Q: A tryptophan on the target is the most distinctive residue of this site, and I want to learn what a small binder needs around it. The target is a DUF6794 domain-containing protein from Bacteroidota, and the binder is a 63-residue miniprotein.
Target sequence: MKLSHYITTAFLISAIPVLCISQEEDPYQKKYEYRIRQQVLYGVYIPKDVTEALVQLNKLTDEESKAKLKTMSEKDVVDKLFFSFGRWMTYNWSFYEGSRLSVNLRSMGIYDPDDMARFLMIVFHRSLNKKPLEIKELLKGFHGKEKNAKAERRKKGTVIYEEKRQREKPPEGGNGN
Starting binder: NEKEEMKERLKKLLKFMLEELEKLKEKIKKNDDDGDDDKFVLEFMKGMIKSMKRQLEMLEKMQ

Co-folded model of the target and the binder:
């Protein structure tokens, strides 16, 4: 490998330090990279994947609550408990800021932090009822939701995109990556 | 510093959950048709709030 070819472009790209600065000195990216590697954030154990998340939900939910959850439909569990149970998950496991669990869920194609909570609520409810989890079929629904949201942004252009961002909750405890 | 962030996040979540709890109490008081499910959701929220309050007390004690 010849060093002289590398030097020839260095003069035109005095922005090389800028690229390095943006990669290594972005405090948001550094915090994100740190968070997604931690087993514990803010004193809370962060499950590494869906299996561990279900273990934690079983530990945190008493037997009386589990018994009542079993009697509810999947739709009712999600619709009626999202603003308590679901919202608690998004904060407890840092779905907005990023955590190792949110990375695992993103690798499965779930990018909306609220949908991460909805997904886990559905899977937890199915596990309580000893039903097949059918994760691949469930993920197809969430993948379709993301596809439609992307298509809507393309149709409506920048103005609608800006209005949508203004209407989103401030990420006080969350980060929409 | 991380302990203080954890307390602050927990306080914000508690405030939110308490506000939702009060909305649900008002819904049940009006005798809305969702009765049994809403009463379960209410008790479930109370349990979560109690647990979070205990966690906050422990964090404040650990100063």
């Amino acid at each position: 490998m010849k060093l002289s070819h590398y030097i020839t472009t260095a003069f035109l790209i005095s922005a090389i330090p800028v690229l390095c600065i943006s990669q290594e000195e972005d405090p948001y990216q550094k915090k994100y990279e740190y968070r997604i590697r931690q087993q514990v954030l803010y004193g809370v154990y962060i499950p590494k994947d869906v299996t561990e998340a279900l273990v934690q939900l079983n530990k945190l939910t008493d037997e009386e609550s589990k018994a009542k959850l079993k009697t509810m439909s999947e739709k009712d569990v999600v619709d009626k408990l999202f603003f308590s149970f679901g919202r608690w998950m998004t904060y407890n496991w840092s779905f907005y800021e990023g955590s190792r669990l949110s990375v695992n869920l993103r690798s499965m194609g779930i990018y909306d932090p609220d949908d991460m909570a909805r997904f886990l609520m559905i899977v937890f409810h199915r596990s309580l009822n000893k039903k097949p989890l059918e994760i691949k079929e469930l993920l197809k629904g969430f993948h379709g939701k993301e596809k439609n949201a992307k298509a809507e942004r393309r149709k409506k252009g920048t103005v609608i995109y800006e209005e949508k961002r203004q209407r989103e909750k401030p990420p006080e405890g969350g980060n929409g990556n | 510093n991380e302990k203080e962030e954890m307390k602050e996040r927990l306080k914000k979540l508690l405030k939110f959950m308490l506000e939702e709890l009060e909305k649900l109490k008002e819904k049940i008081k009006k005798n809305d048709d969702d009765g049994d499910d809403d009463k379960f959701v209410l008790e479930f929220m109370k349990g979560m709030i109690k647990s979070m309050k205990r966690q906050l007390e422990m964090l404040e004690k650990m100063q």
Which residue is that tryptophan, and what does the starting binder do with it?

A: It is W88 of the target. Two methionines on the binder's second helix, M48 and M52, pack on it. Around W88 the target offers more aromatic surface (Y42, F83, F85, Y91), basic residues (K68, K80, R87) and acidic ones (D62, E64, D76, E97). The binder is two helices joined by a loop. Helix 1 runs along Y42, Y91 and R87, while helix 2 covers S65, L69, L81, F85 and W88. Every structure and every binding outcome discussed here is a computed estimate, and only experiments could confirm it.

Q: Start with L13→K + M17→H, both on helix 1. In the template, L13 packs on the target's R87 and Y91, and M17 packs on S84. Would this mutant be preferred over the template for engaging the target?

A: No, the template is predicted to bind better, so it stays. The model gives no reliable placement for K13 or H17, so their new contacts can't be read. One plausible reason is that K13 brings a positive charge to a spot where leucine sat beside the positively charged R87.

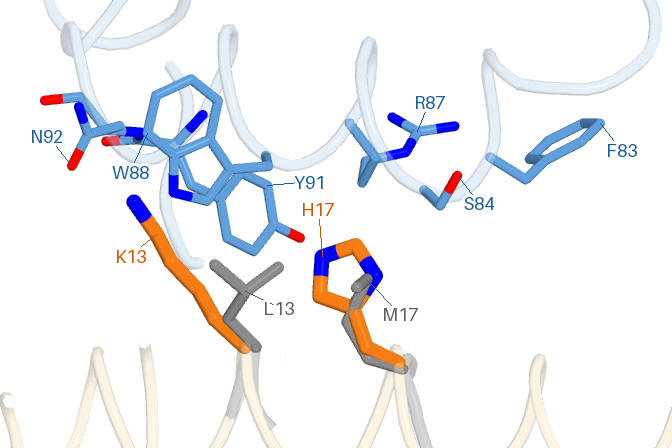
L13→K + M17→H laid onto the earlier design's pose, with the old side chains in gray, the new ones in orange and target residues including F83, S84, R87, W88 and Y91 in blue. Each close-up shows one of several predicted models, with close polar atoms joined by dashes; the description keeps to bonds found in a majority of the models.

Q: Next, E5→K + L13→V + F40→Y. E5 only grazes Y42, L13 packs on R87 and Y91, and F40, on helix 2, packs on S65, K68, L69 and M72. Is this an upgrade?

A: No, a predicted downgrade, and the template is unchanged. None of the three new side chains has a trustworthy position. The contacts therefore don't explain the result, and they can't say which substitution is responsible.

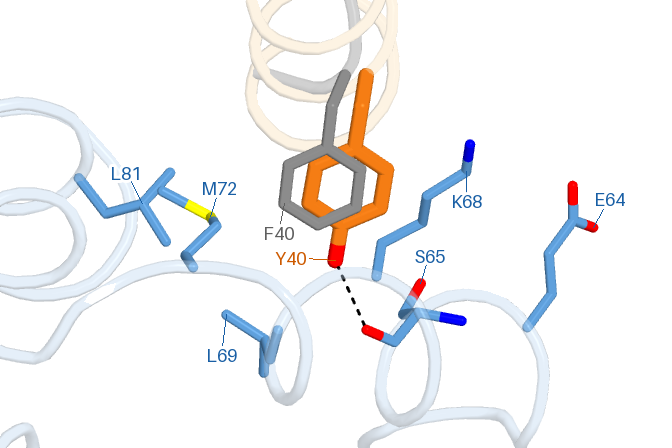
F40→Y near the target's E64, S65, K68, L69, M72 and L81.

Q: What about R9→T + D34→I? R9, on helix 1, packs on Y42 and forms a salt bridge with E97. D34, in the loop, lightly touches K80. Does the pair bring about stronger predicted binding than the template?

A: No; predicted binding roughly matches the template, which stays in place. T9 has only a faint contact with E97, and I34 has no steady partner on the target. Meanwhile the binder's E5 gains a salt bridge with K31. That new ion pair may offset the one lost at position 9.

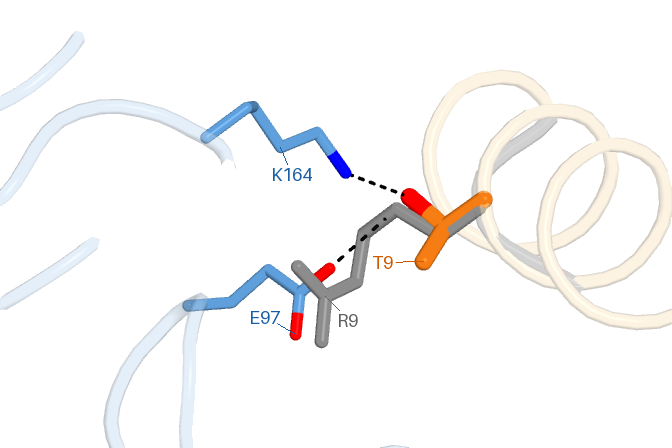
R9→T with the old binder laid onto the new pose, beside the target's E97 and K164.

Q: Now F16→Y + G47→M + M48→L. F16 packs on the target's F83 from helix 1. On helix 2, G47 has no steady contact, while M48 packs on S84, F85 and W88. Tag this mutant: better, worse or tie?

A: Better, and by a large predicted margin, so it becomes the new template. Y16 hydrogen-bonds through its side chain to the backbone of F83 and packs on R87. M47 packs on L60 and T61, and L48 keeps M48's three contacts while adding L60. A likely contributor is the extra nonpolar surface, since glycine has no side chain to offer. The three substitutions arrive together, so none can claim the gain alone.

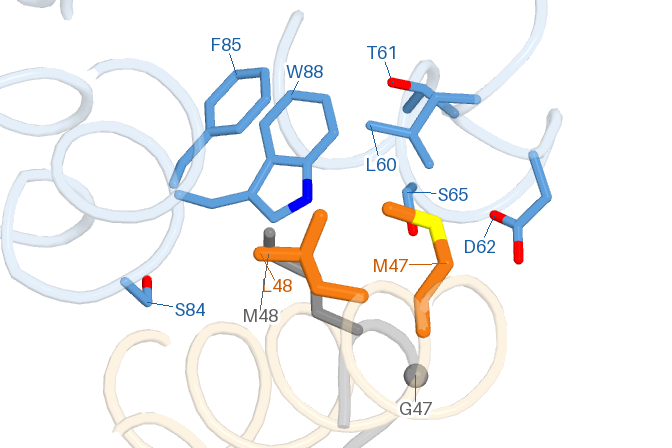
M48→L + G47→M against the target's L60, T61, D62, S65, S84, F85 and W88.

Q: From that template, take Y16→H + F44→M. Y16 has the hydrogen bond to F83's backbone and the packing on R87. F44, on helix 2, packs on S65, L81 and F85. How does predicted affinity change?

A: Predicted affinity falls, and the template stays. H16 merely brushes R87, and M44 keeps only L81. F40 picks up packing on L81, which evidently isn't enough in the model. The probable reason is the lost contact at both positions, though their shares can't be separated.

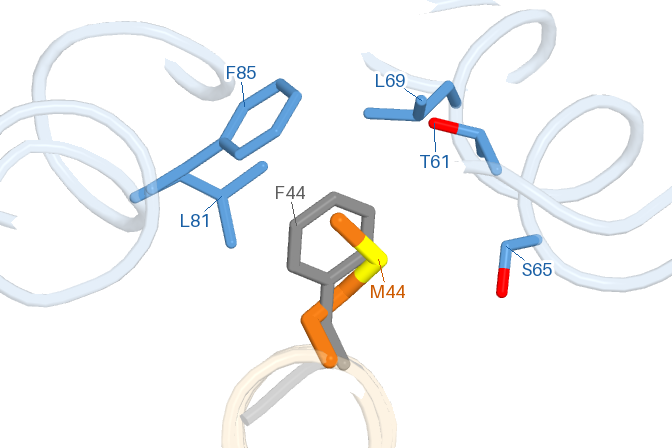
F44→M near the target's T61, S65, L69, L81 and F85.

Q: I only have budget for mutants predicted to improve binding. Does M17→V + F44→Y qualify? M17 packs on S84, and F44 packs on S65, L81 and F85.

A: It doesn't; predicted binding goes down and the template holds. Y44 actually keeps all of F44's contacts and adds packing and a hydrogen bond at T61. M6 gains a backbone hydrogen bond to Y91, and M58 packs on G43. On the other side, V17 has no steady contact. Valine's shorter side chain may fail to reach S84, but the cost of the tyrosine's added polarity can't be ruled out.

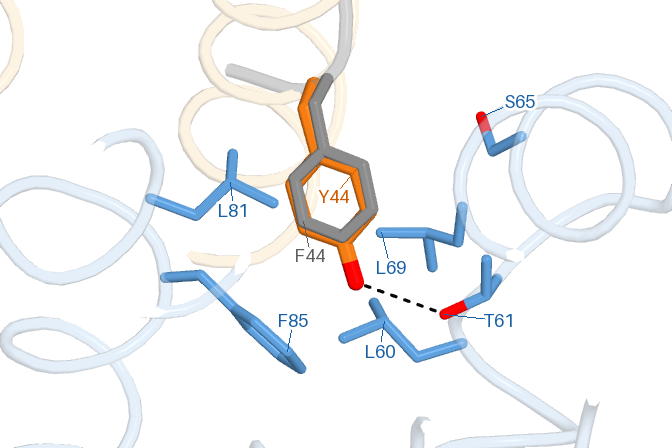
F44→Y with the target's L60, T61, S65, L69, L81 and F85.

Q: Consider three on helix 2: F44→L + M45→I + S51→A. F44 packs on S65, L81 and F85, M45 packs on S84, and S51 has slight contact with L60. Would this mutant be preferred for engaging the target?

A: No, the template is predicted to bind far better and remains. L44 keeps L81 and F85 but loses S65. I45 still packs on S84, and A51 still has its slight contact with L60. F40 gains L81, and K12 packs on G173. Leucine lacks phenylalanine's aromatic ring, which may matter here, but the modest contact changes don't fully explain so large a drop.

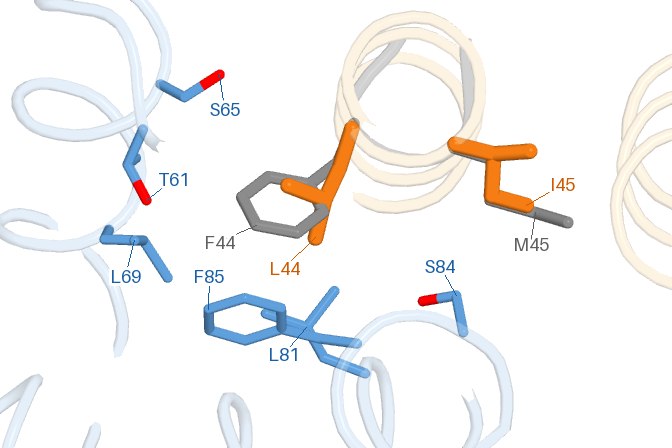
F44→L + M45→I around the target's T61, S65, L69, L81, S84 and F85.

Q: Is M6→N + M45→Y + M47→S an upgrade? M6, on helix 1, packs on Y42. M45 packs on S84, and M47 packs on L60 and T61.

A: No, a large predicted downgrade, so the template stays. The model places none of the new side chains reliably. A fair inference is that swapping methionines for polar asparagine and serine strips nonpolar surface from both helices, but the contribution of each substitution is unknown.

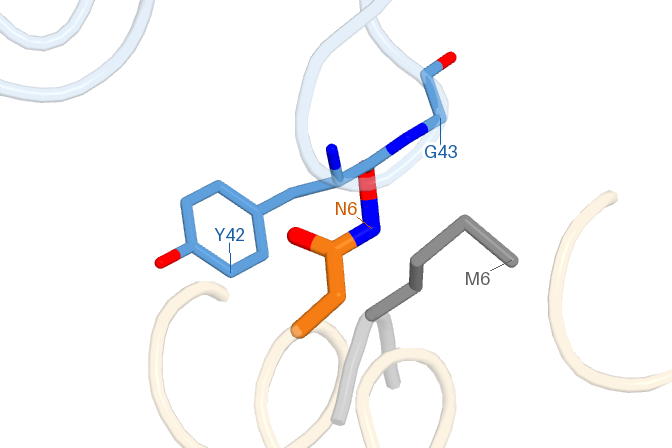
M6→N beside the target's Y42 and G43.

Q: Does D37→S + V41→I bring about stronger predicted binding? D37, at the start of helix 2, packs on K80 and forms a salt bridge with it, although D76 puts a like charge nearby. V41 packs on K80 and L81.

A: No, predicted binding weakens, and the template is kept. S37 has just a slight contact with K80, while I41 touches the same two residues V41 did. The likeliest reason is the lost salt bridge, because serine has no charge to pair with lysine.

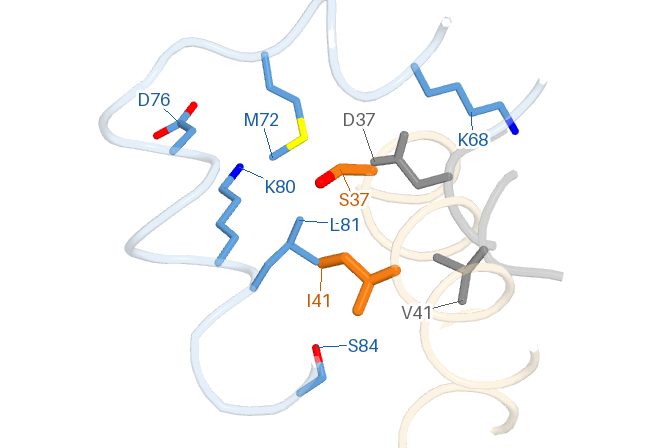
D37→S + V41→I near the target's K68, M72, D76, K80, L81 and S84.

Q: Tag M17→Y + L48→V as better, worse or tie. M17 packs on S84, while L48 packs on L60, S84, F85 and W88.

A: Worse, by a wide predicted margin; the template stands. Y17 hydrogen-bonds to F83's backbone and packs on R87, but Y16 loses its own bond to that backbone. V48 retains only W88, and M52 no longer packs there. F40 gains L81, S51 a hydrogen bond to W88, and M58 packing on G43. Valine is smaller than leucine, which probably costs nonpolar contact, but the tyrosine may share the blame.

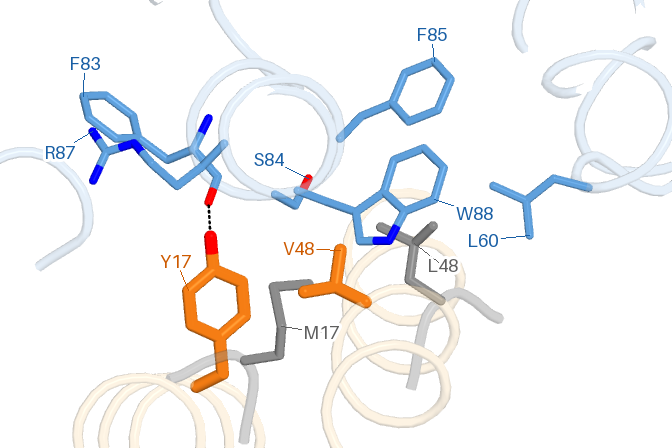
L48→V + M17→Y with the target's L60, F83, S84, F85, R87 and W88.

Q: How does predicted affinity respond to M6→E + L13→R + M52→L? M6 packs on Y42, L13 on Y91, and M52 on W88.

A: Predicted affinity falls, leaving the template as it was. E6 still packs on Y42, and L52 still packs on W88. R13 packs on R87 and Y91, and its side chain hydrogen-bonds to R87's backbone. F40 gains L81, while Y16 loses its bond to F83's backbone. Two arginines side by side may repel each other, a possible cost that the contact gains would hide.

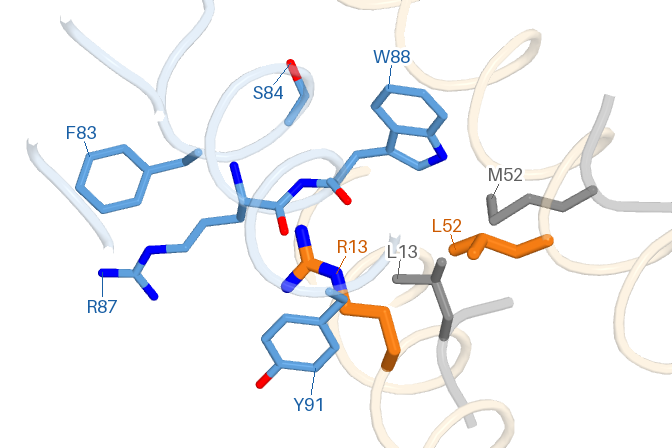
L13→R + M52→L with the target's F83, S84, R87, W88 and Y91.

Q: Does R9→K + D36→H qualify for a budget limited to predicted improvements? In the template, R9 packs on Y42 and Y91, has hydrogen bonds with Y91 and S94, and forms a salt bridge with E97. D36, near the start of helix 2, lightly touches K68.

A: It qualifies; predicted binding goes up, and this mutant becomes the template. K9 keeps the packing on Y91 and the salt bridge with E97, but loses the rest. H36 still only grazes K68. M6 gains a backbone hydrogen bond to Y91 and packing on E97, and L13 regains R87, while Y16 loses its bond to F83's backbone. Lysine does preserve the positive charge facing E97, yet the contacts alone don't account for the gain.

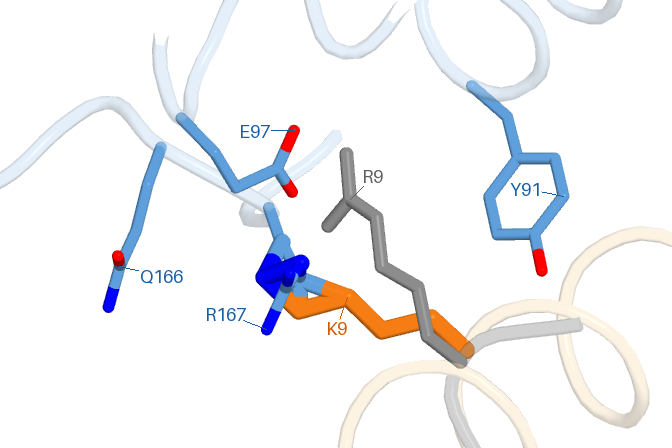
R9→K with the old binder laid onto the new pose, near the target's Y91, E97, Q166 and R167.

Q: With K9 and H36 now in the template, would K3→Y + L48→I + Q55→E be preferred? K3, on helix 1, lightly touches Y42. L48 packs on S84, F85 and W88, and Q55, further along helix 2, packs on V44.

A: Neither is predicted to bind better, so the template stays. Y3 touches Y42 no more than K3 did. I48 keeps F85 and W88, and E55 trades V44 for faint contacts with Y91 and N92. D34's salt bridge with K80, M45's packing on S84 and M47's on L60 also disappear. Why all that leaves the prediction level isn't clear from the contacts.

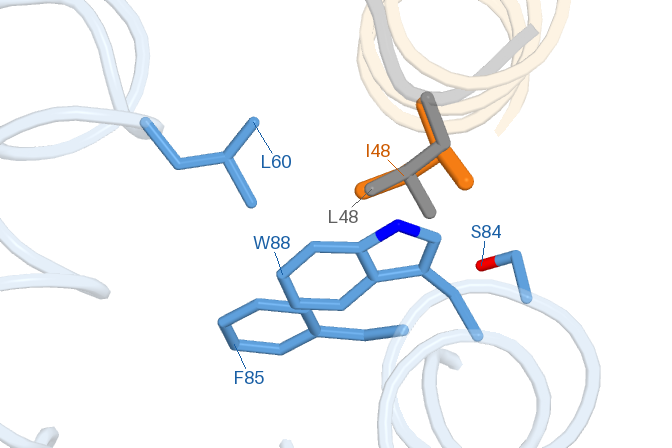
L48→I against the target's L60, S84, F85 and W88.

Q: Is E43→K + Q55→K an upgrade? E43, on helix 2, has no steady contact, and Q55 packs on V44.

A: No, a large predicted downgrade, and the template is unchanged. K43 forms a salt bridge with E64, and K55 keeps V44 while hydrogen-bonding to N92. V41 gains K80 and L48 gains L60. Against that, E2 loses a salt bridge with R35, and M6 loses its packing and backbone hydrogen bond at Y91. K55 has no acidic partner among its contacts, so its charge may be poorly compensated.

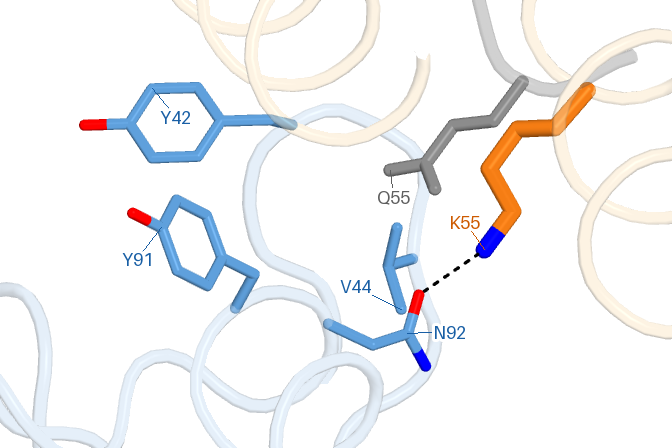
Q55→K near the target's Y42, V44, Y91 and N92.

Q: Keep that first substitution but change its companion: E43→K + S51→N. E43 still starts without a steady contact, and S51 has slight contact with L60 and W88. Does this bring about stronger predicted binding?

A: Yes, stronger binding is predicted, and this mutant is the new template. K43 forms salt bridges with D62 and E64. N51 packs on W88 and hydrogen-bonds to it. Q55 gains a hydrogen bond to N92, and K3 and M62 pack on Y42. A lysine facing two acids is a sensible charge match. Since E43→K appears in both this mutant and the previous one, suspicion for the earlier drop shifts towards Q55→K, though S51→N could be doing the rescuing.

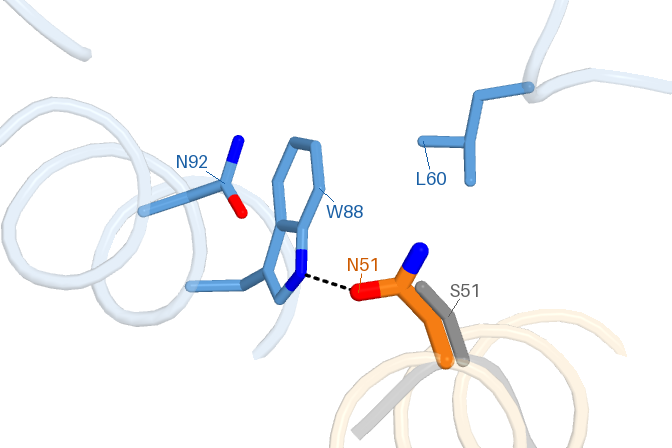
S51→N beside the target's L60, W88 and N92.

Q: On this template, tag M6→E + Q55→K: better, worse or tie? M6 packs on Y42, Y91 and E97 and has a backbone hydrogen bond to Y91. Q55 packs on V44 and hydrogen-bonds to N92.

A: Worse, and far worse by prediction; the template remains. E6 packs on Y42 and Y91 and hydrogen-bonds to Y91, but no longer packs on E97. K55 keeps V44 and loses N92. K9 stops packing on Y91, and M62 leaves Y42. Glutamate near E97 plausibly adds repulsion between like charges, but the two substitutions can't be separated.

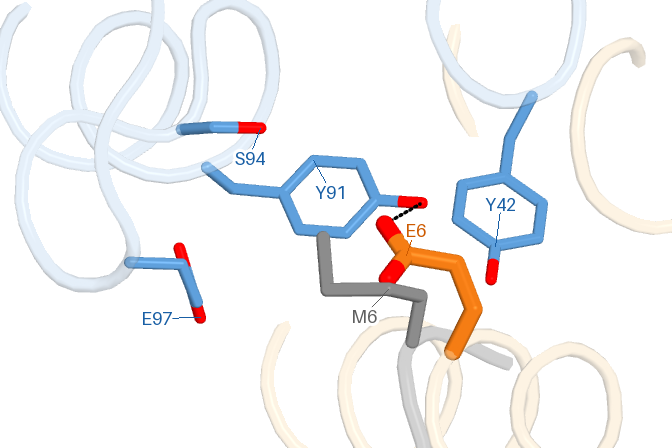
M6→E near the target's Y42, Y91, S94 and E97.

Q: Describe the predicted affinity change from K9→V + K43→Y + F44→M. K9 packs on Y91 and pairs with E97, K43 forms salt bridges with D62 and E64, and F44 packs on S65, L81 and F85.

A: Predicted affinity falls steeply, and the template is kept. V9 still packs on Y91 but has no ion pair. Y43 packs on and hydrogen-bonds to D62, losing E64. M44 keeps L81 and F85 but drops S65. V41 gains K80, while M6 loses its backbone bond to Y91. Removing two lysines that face acidic residues is a likely cause, with the loss of F44 a possible addition.

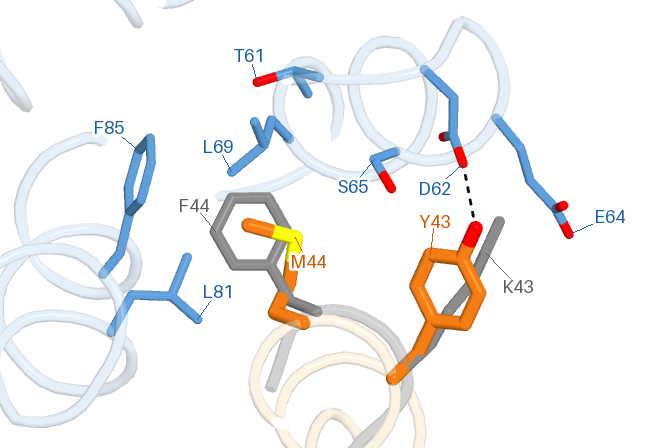
F44→M + K43→Y with the target's T61, D62, E64, S65, L69, L81 and F85.

Q: Does L13→M + M45→I qualify as a predicted improvement? L13 packs on R87 and Y91, and M45 packs on S84.

A: It doesn't; predicted binding goes down sharply, so the template holds. M13 keeps Y91 but loses R87, and I45 still packs on S84. M17 gains W88 and V41 gains K80. E2 loses its salt bridge with R35, and M6 loses its packing and backbone bond at Y91. Those losses along helix 1 may contribute, but such conservative substitutions don't obviously explain a drop this large.

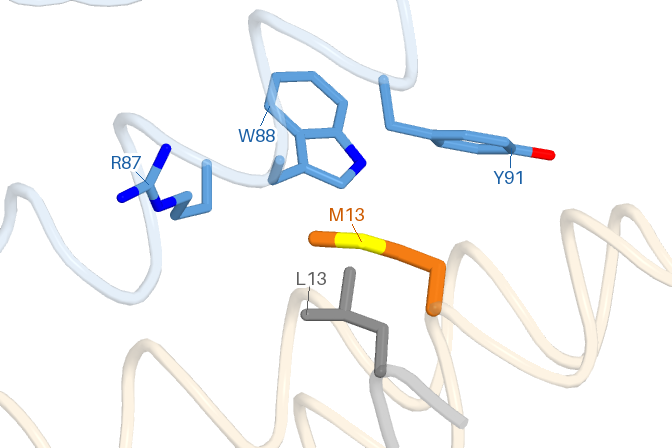
L13→M near the target's R87, W88 and Y91.

Q: Would K3→I + E20→L be preferred over the template? K3 packs on Y42, and E20, towards the end of helix 1, has no steady contact.

A: Neither is predicted to bind better, so the template stays. I3 loses steady contact with the target, while L20 packs on F83 and D37 gains M72. The new nonpolar contact at F83 may simply balance the one lost at Y42.

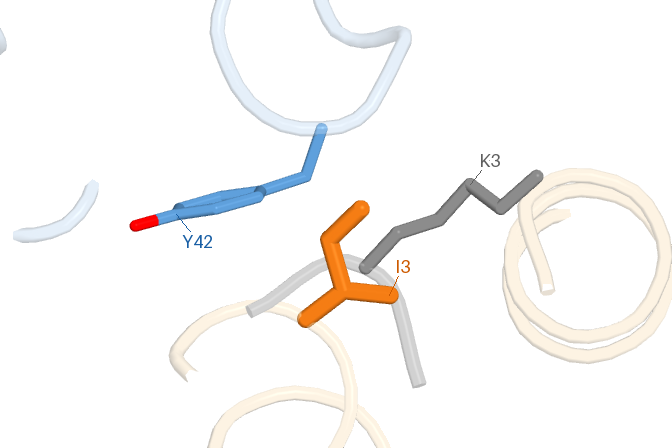
K3→I beside the target's Y42.

Q: Which design is the overall best, then, and what does it carry?

A: It is the E43→K + S51→N mutant, built on the two earlier improvements. Relative to the start it has K9, Y16, H36, K43, M47, L48 and N51, and its predicted binding is far better than the starting design's.
Best design: NEKEEMKEKLKKLLKYMLEELEKLKEKIKKNDDDGHDDKFVLKFMKMLIKNMKRQLEMLEKMQ

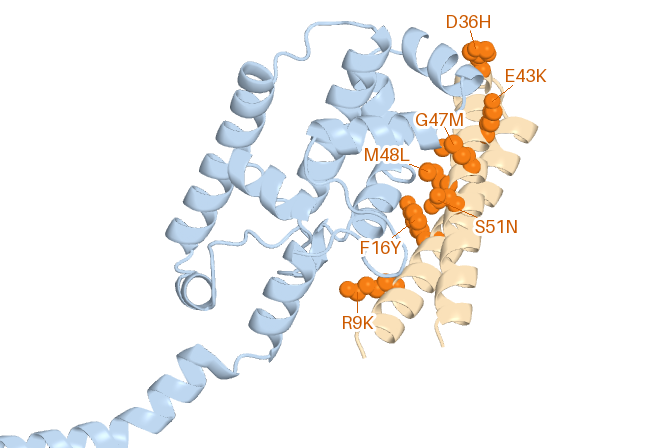
The whole final complex, with the target in pale blue, the binder in pale orange and the side chains that differ from the start as orange spheres.

Q: What does this target want from a binder?

A: The predictions favor a nonpolar core on helix 2. F44 packs on S65, L81 and F85, and L48 on S84, F85 and W88. Every mutant that replaces F44, with methionine, tyrosine or leucine, is predicted to be worse, though always in company. At 48, leucine arrives with a large gain and valine with a large loss, while isoleucine sits in a tie. M47 adds contact with L60, and N51 gives W88 a polar partner. M45 is best left alone, since both isoleucine and tyrosine appear only in much weaker mutants.

On helix 1, the predictions favor leucine at 13, against R87 and Y91. Lysine, arginine, valine and methionine all appear in losing mutants. They also favor methionine at 6, by Y42 and Y91, over asparagine or glutamate, and at 17, by S84, over histidine, valine or tyrosine. None of these is tested alone.

Charge should mirror the target. D37 faces K68 and K80, K43 faces D62 and E64, and K9 faces E97. The case at 9 is softer, because threonine there comes out level in one mutant. Avoid lysine at 55, which features in two large predicted losses; glutamine suits V44 and N92. Position 3 looks tolerant, since tyrosine and isoleucine both appear in ties.